# Designing a minibinder for a Nocardioides protein

Our target is a putative T7SS secretion signal domain-containing protein from Nocardioides.

Target sequence: MHGDPAAIRRLADVLRDQGDEIRAEADRLVALTEATAWTGLAADALRGRVRDRAAALRRTAVRHEDAAAALERHAREVARRQELIAGIERRVARLLDGLTERWPVDRFVPPPSGHRAWLEVDVAGLLGAVV

Starting binder: DFVDDLMRPADAFVRNPPPDPESAYRVMRIILQLAVEEDPDVARELLRVFLREFARRGPRYRPNLRRLVEEFARRTGDRDLREFL

Every structure and binding effect here comes from prediction rather than measurement.

## Asp5Asn/Ala12Gly/Arg26Phe

For the Asp5Asn/Ala12Gly/Arg26Phe variant, predicted binding strength shrinks against the starting design, our template. In the template, binder Arg26 rests against target Leu32, while Asp5 grazes target Arg49 and Ala12 grazes target Trp38 and Ala42. The candidate cannot be placed reliably. Glycine may loosen the first helix, but we cannot separate the substitutions.

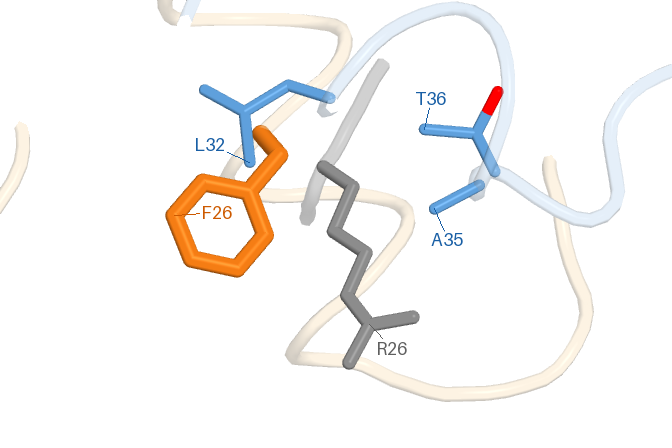
Arg26Phe near target Leu32, Ala35 and Thr36, with the old side chain gray, the new one orange and target residues blue. Only one of the repeated predictions is pictured each time, with dashes for its possible hydrogen bonds; the text follows the consensus of the predictions, so the two can differ.

## Leu6Trp/Pro9Arg/Val27Leu

Next, Leu6Trp/Pro9Arg/Val27Leu: probably far looser than the template. Binder Leu6 and Pro9 originally skim the target's nonpolar patch around Trp38 and Leu46, and Val27 leans on Trp38. All three side chains grow, so crowding could explain why no dependable pose emerges.

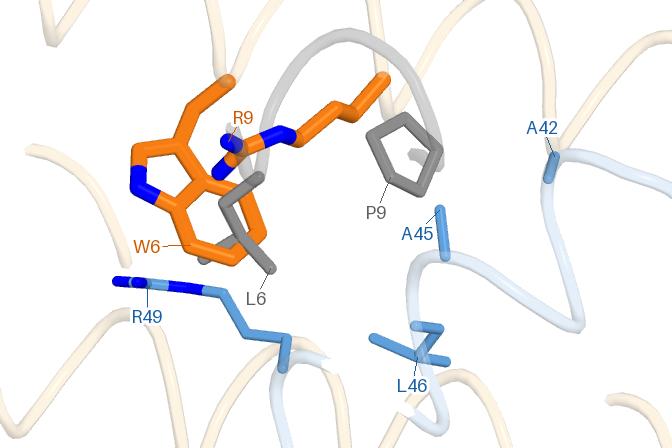
Pro9Arg and Leu6Trp laid onto the earlier pose, near target Ala42, Ala45, Leu46 and Arg49.

## Ile30Leu/Leu34Ser

From what the model says, Ile30Leu/Leu34Ser likely diminishes binding. On the binder's second helix, Ile30 nestles among target Leu32, Thr33 and Leu46, and Leu34 lies along target Arg53. The candidate's placement is uncertain, though small, polar serine plausibly gives up useful packing.

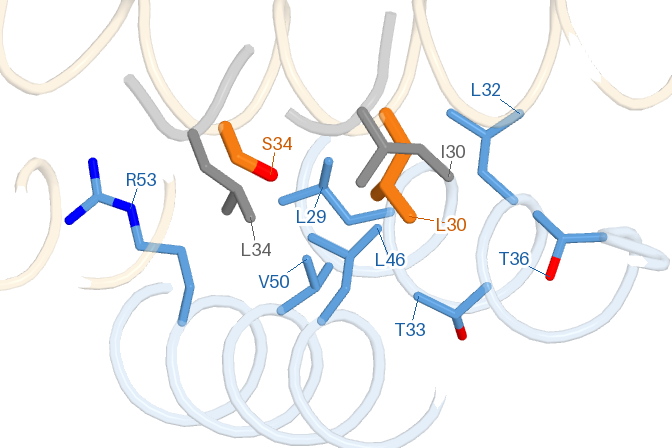
Ile30Leu and Leu34Ser with target Leu32, Thr33, Leu46 and Arg53.

## Ile30Phe

When Ile30Phe is introduced into the template, predicted binding declines. This single substitution leaves no trustworthy pose, suggesting that the space among target Leu32, Thr33 and Leu46 suits an aliphatic side chain better than a rigid ring.

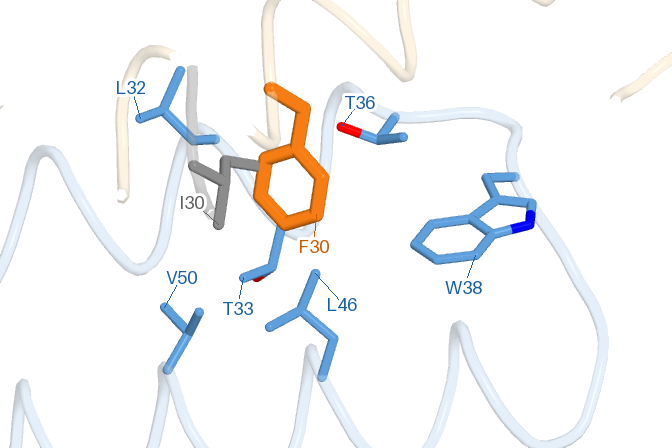
Ile30Phe amid target Leu32, Thr33, Trp38 and Leu46.

## Gln33Tyr

For the Gln33Tyr variant, computed binding strength grows. The binder's glutamine only brushes target Glu25 and Leu29. Tyrosine lies against both and hydrogen-bonds to Glu25, so its ring and polar tip both seem useful. Elsewhere, binder Asp5 gains a salt bridge to target Arg49, and Arg26 reaches target Ala35. This becomes our template.

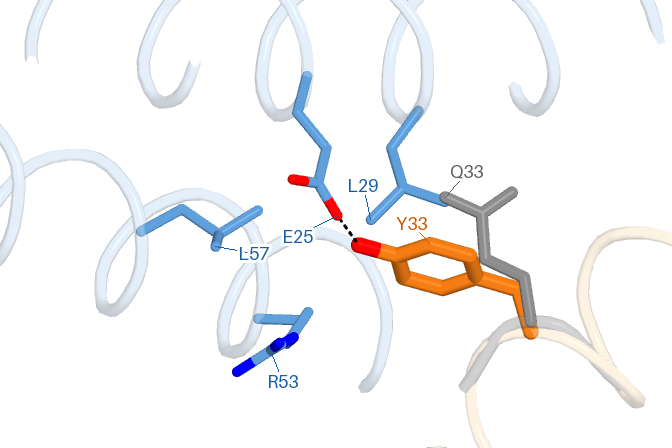
Gln33Tyr beside target Glu25 and Leu29.

## Asn16Tyr/Tyr33Phe

Now Asn16Tyr/Tyr33Phe: probably much looser than the template, and without a reliable pose. Phenylalanine lacks the hydroxyl for bonding to target Glu25, while the binder's loop residue Asn16 makes a backbone hydrogen bond with target Trp38 that tyrosine might disturb. Either could matter.

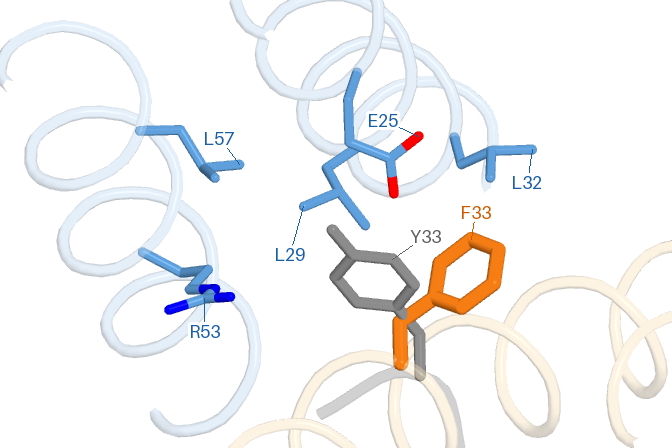
Tyr33Phe near target Glu25, Leu29 and Leu32.

## Pro9Ile/Ile30Leu/Glu37Asp

According to the model, Pro9Ile/Ile30Leu/Glu37Asp likely enhances binding. Where the binder's proline makes only glancing contact, Ile9 settles against target Trp38, Ala45 and Leu46. Leu30 keeps its predecessor's partners and adds target Val50. Asp37 retains the salt bridge to target Arg53, with less packing.

Fuller nonpolar contact may explain the gain, though the credit belongs to the set. Evidently Leu30 can work, which casts suspicion on Ser34 in the earlier pair. All three substitutions enter the template.

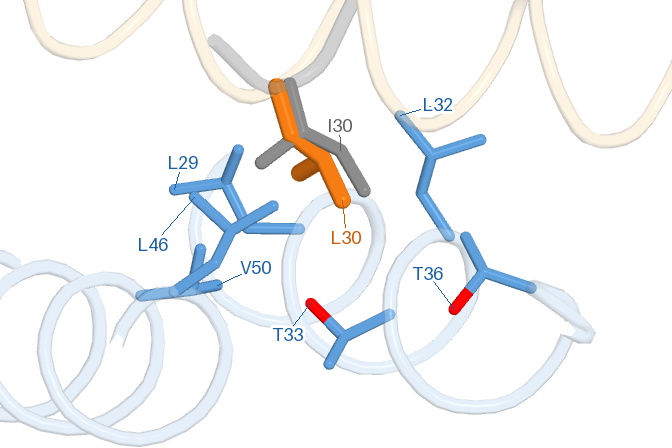
Ile30Leu among target Leu32, Thr33, Leu46 and Val50.

## Ala12Phe/Ser23Gly

With Ala12Phe/Ser23Gly in the template, predicted binding declines sharply. Binder Ala12 sits at the fringe of target Trp38 and Ala42, and Ser23 just reaches target Ala37. The new pose is unresolved. Perhaps the ring lacks room, or glycine destabilizes the second helix.

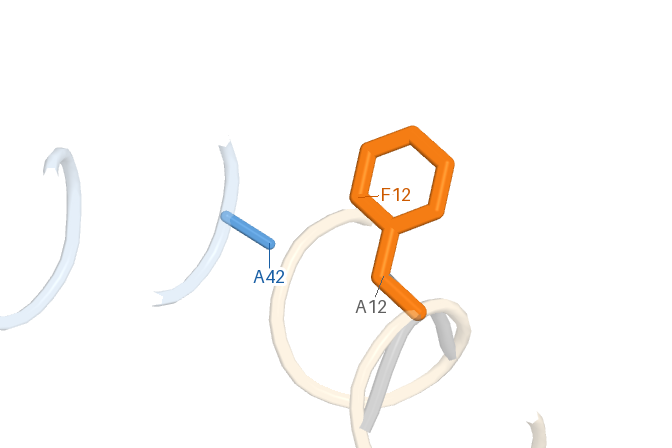
Ala12Phe laid onto the earlier pose, beside target Ala42.

## Phe2Lys

For the Phe2Lys variant, predicted binding strength persists at about the same level. Both binder side chains lie against target Arg49, so an aromatic ring appears dispensable here. We keep the template.

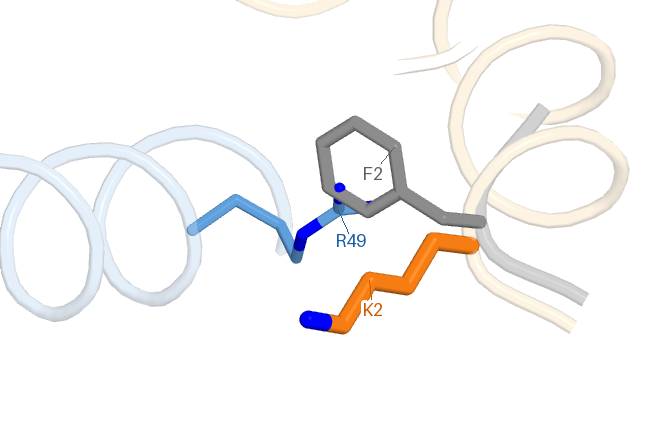
Phe2Lys next to target Arg49.

## Ala12Leu/Arg29Gln/Arg75Met

Consider Ala12Leu/Arg29Gln/Arg75Met: probably far looser than the template. Beforehand, binder Arg29 contacts target Leu32, and Arg75 is only marginally near target Glu25. Afterward, the model finds no convincing arrangement. Every candidate replacing Ala12 has fared worse, hinting that alanine fits best, but each carries other substitutions.

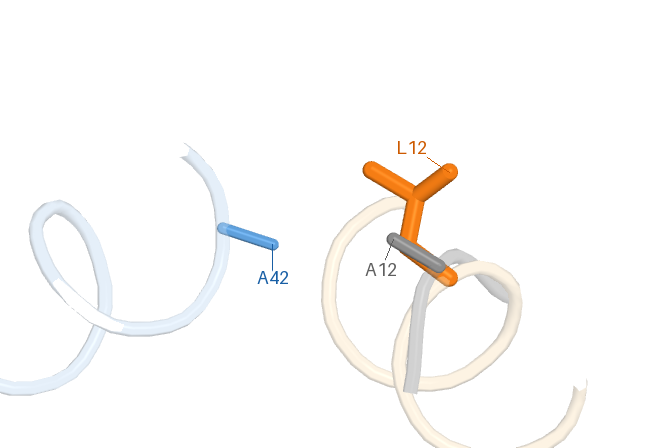
Ala12Leu beside target Ala42.

## Val27Leu

The model says Val27Leu likely diminishes binding greatly. Like valine, the binder's leucine touches target Thr36 and Trp38. But its neighbors suffer: binder Arg26 loses its packing and backbone hydrogen bond with target Ala35, and binder Arg29 leaves target Leu32. The longer side chain may be nudging the helix out of position.

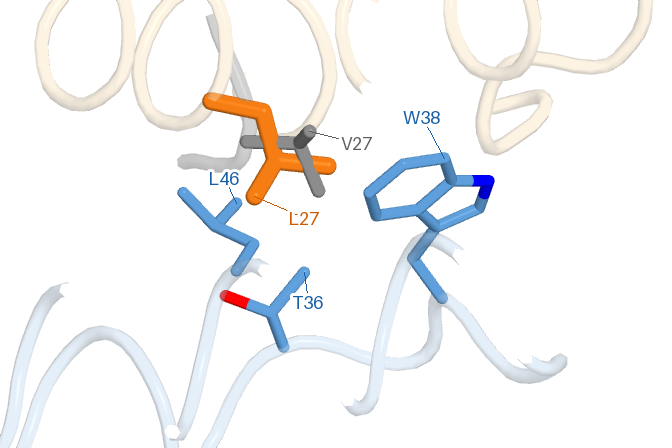
Val27Leu against target Thr36, Trp38 and Leu46.

## Asp5Lys/Pro18Glu

When Asp5Lys/Pro18Glu enters the template, computed binding declines. Binder Lys5 replaces the salt bridge to target Arg49 with a close pairing of positive charges. Glu18 keeps proline's contact with target Trp38, hydrogen-bonds to its backbone and also reaches target Ala37. Repulsion plausibly outweighs those additions, though losing proline's rigidity could also cost something.

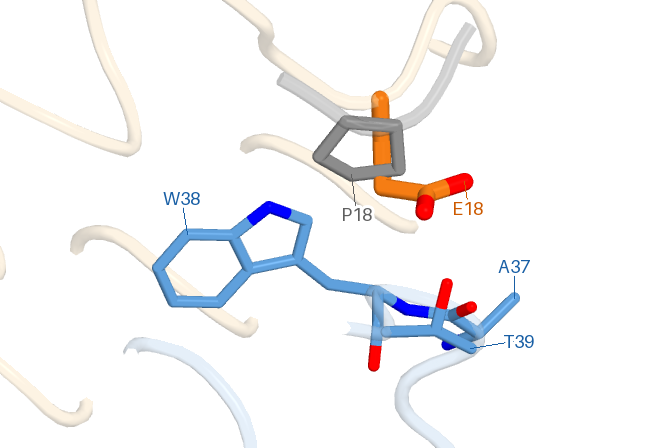
Pro18Glu near target Ala37, Trp38 and Thr39.

## Asp5Glu/Arg26Ala/Arg82Glu

For Asp5Glu/Arg26Ala/Arg82Glu, expected binding strength is roughly unchanged, so the template stays. Binder Glu5 preserves the salt bridge to target Arg49. Ala26 still touches target Leu32 but gives up Ala35, while binder Ser23 gains a hydrogen bond to the backbone of target Ala37, perhaps compensating. Binder position 82 makes no lasting contact either way.

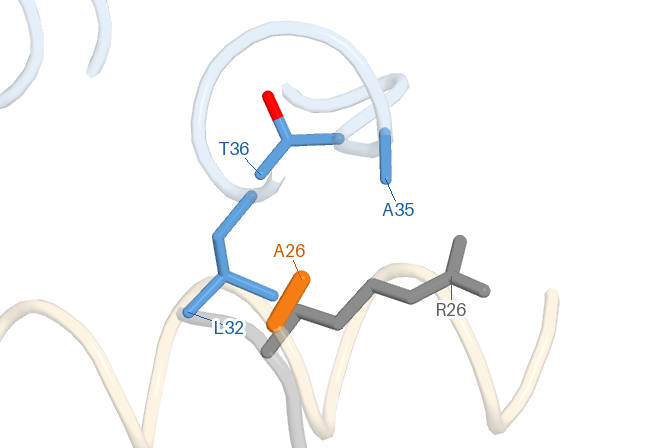
Arg26Ala near target Leu32, Ala35 and Thr36.

## Arg29Lys

Take Arg29Lys: probably indistinguishable from the template, which we keep. The binder's lysine maintains contact with target Leu32. Binder Tyr33 loses both its hydrogen bond and its packing with target Glu25, and the contacts do not explain why that costs so little.

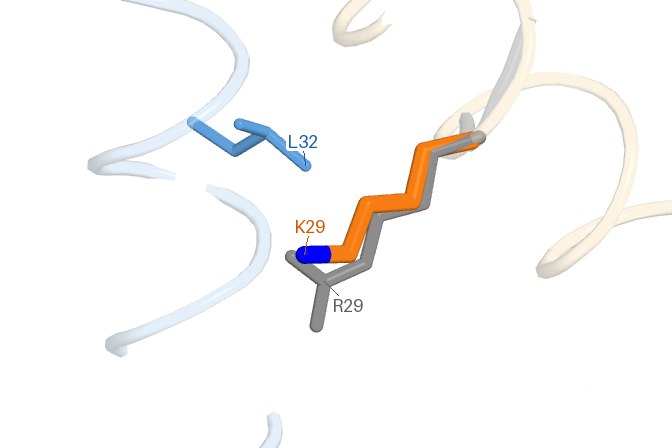
Arg29Lys beside target Leu32.

## Phe2Lys/Ile9Gln

Going by the model, Phe2Lys/Ile9Gln likely diminishes binding. Binder Lys2 still meets target Arg49, and is neutral on its own, so we suspect Gln9. It keeps target Ala45 and Leu46 but loses Trp38, and brings a polar amide to a nonpolar patch. New contacts from binder Leu6 to target Arg49 and from Pro18 to target Ala37 apparently cannot compensate.

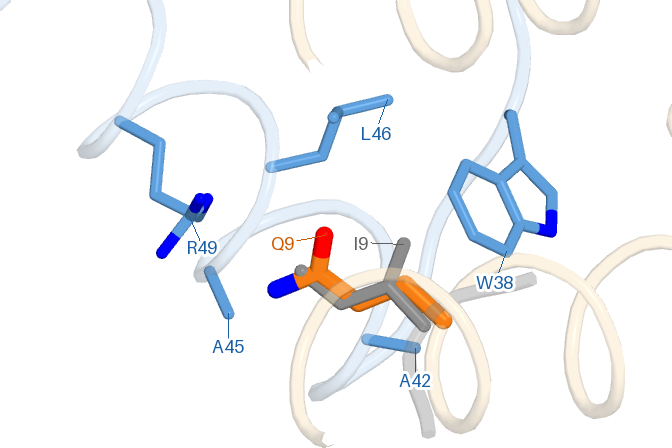
Ile9Gln near target Trp38, Ala45 and Leu46.

## Asp5Glu/Arg29Tyr

When Asp5Glu/Arg29Tyr is introduced into the template, predicted binding improves. Binder Glu5 keeps the salt bridge to target Arg49, and Tyr29 takes over the contact with target Leu32, while Val27 loses target Thr36. A ring may cover leucine better than arginine does, but the contacts do not settle this, and neither substitution is tested alone. We carry both forward.

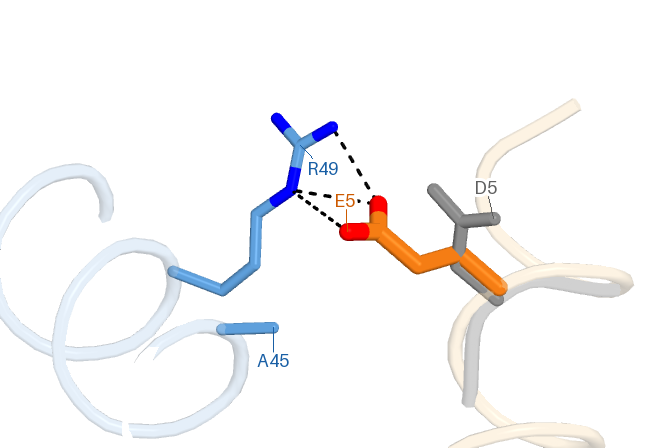
Asp5Glu with target Ala45 and Arg49.

## What this target wants

That last candidate is our best, predicted to bind far better than the start, with a confidently modelled interface. It carries Asp5Glu/Pro9Ile/Arg29Tyr/Ile30Leu/Gln33Tyr/Glu37Asp.

Final binder: DFVDELMRIADAFVRNPPPDPESAYRVMYLILYLAVDEDPDVARELLRVFLREFARRGPRYRPNLRRLVEEFARRTGDRDLREFL

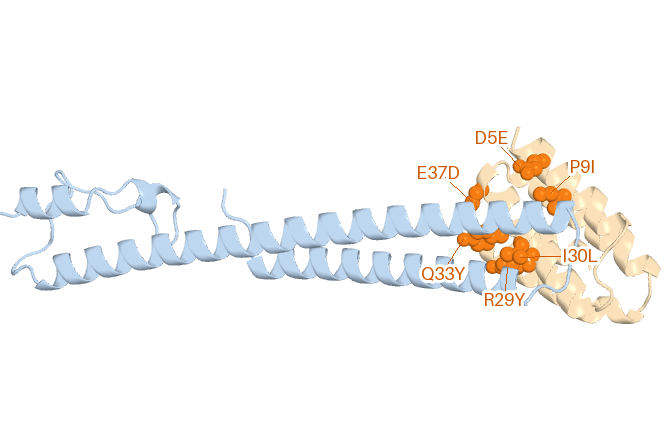
The final complex, with the target pale blue, the binder pale orange and side chains that differ from the start as orange spheres.

The predictions favor a closely fitted nonpolar center. Binder Ile9, Phe13, Pro18 and Val27 surround target Trp38, supported by the backbone hydrogen bond from Asn16, while Ile9, Leu30 and Ile31 cover target Leu46.

Around that center, they favor tyrosine at binder position 33, facing target Glu25 and Leu29, and possibly at 29, against target Leu32. Charges should complement the target: acids at binder positions 5 and 37 meet Arg49 and Arg53, and binder Arg75 meets Glu25. Binder positions 2 and 26 appear more forgiving.

The clearest things to avoid are leucine at binder position 27 and phenylalanine at 30. With less certainty, because the substitutions come in groups, the predictions also discourage a positive charge at 5, polar residues at 9 or 34, and replacing Ala12.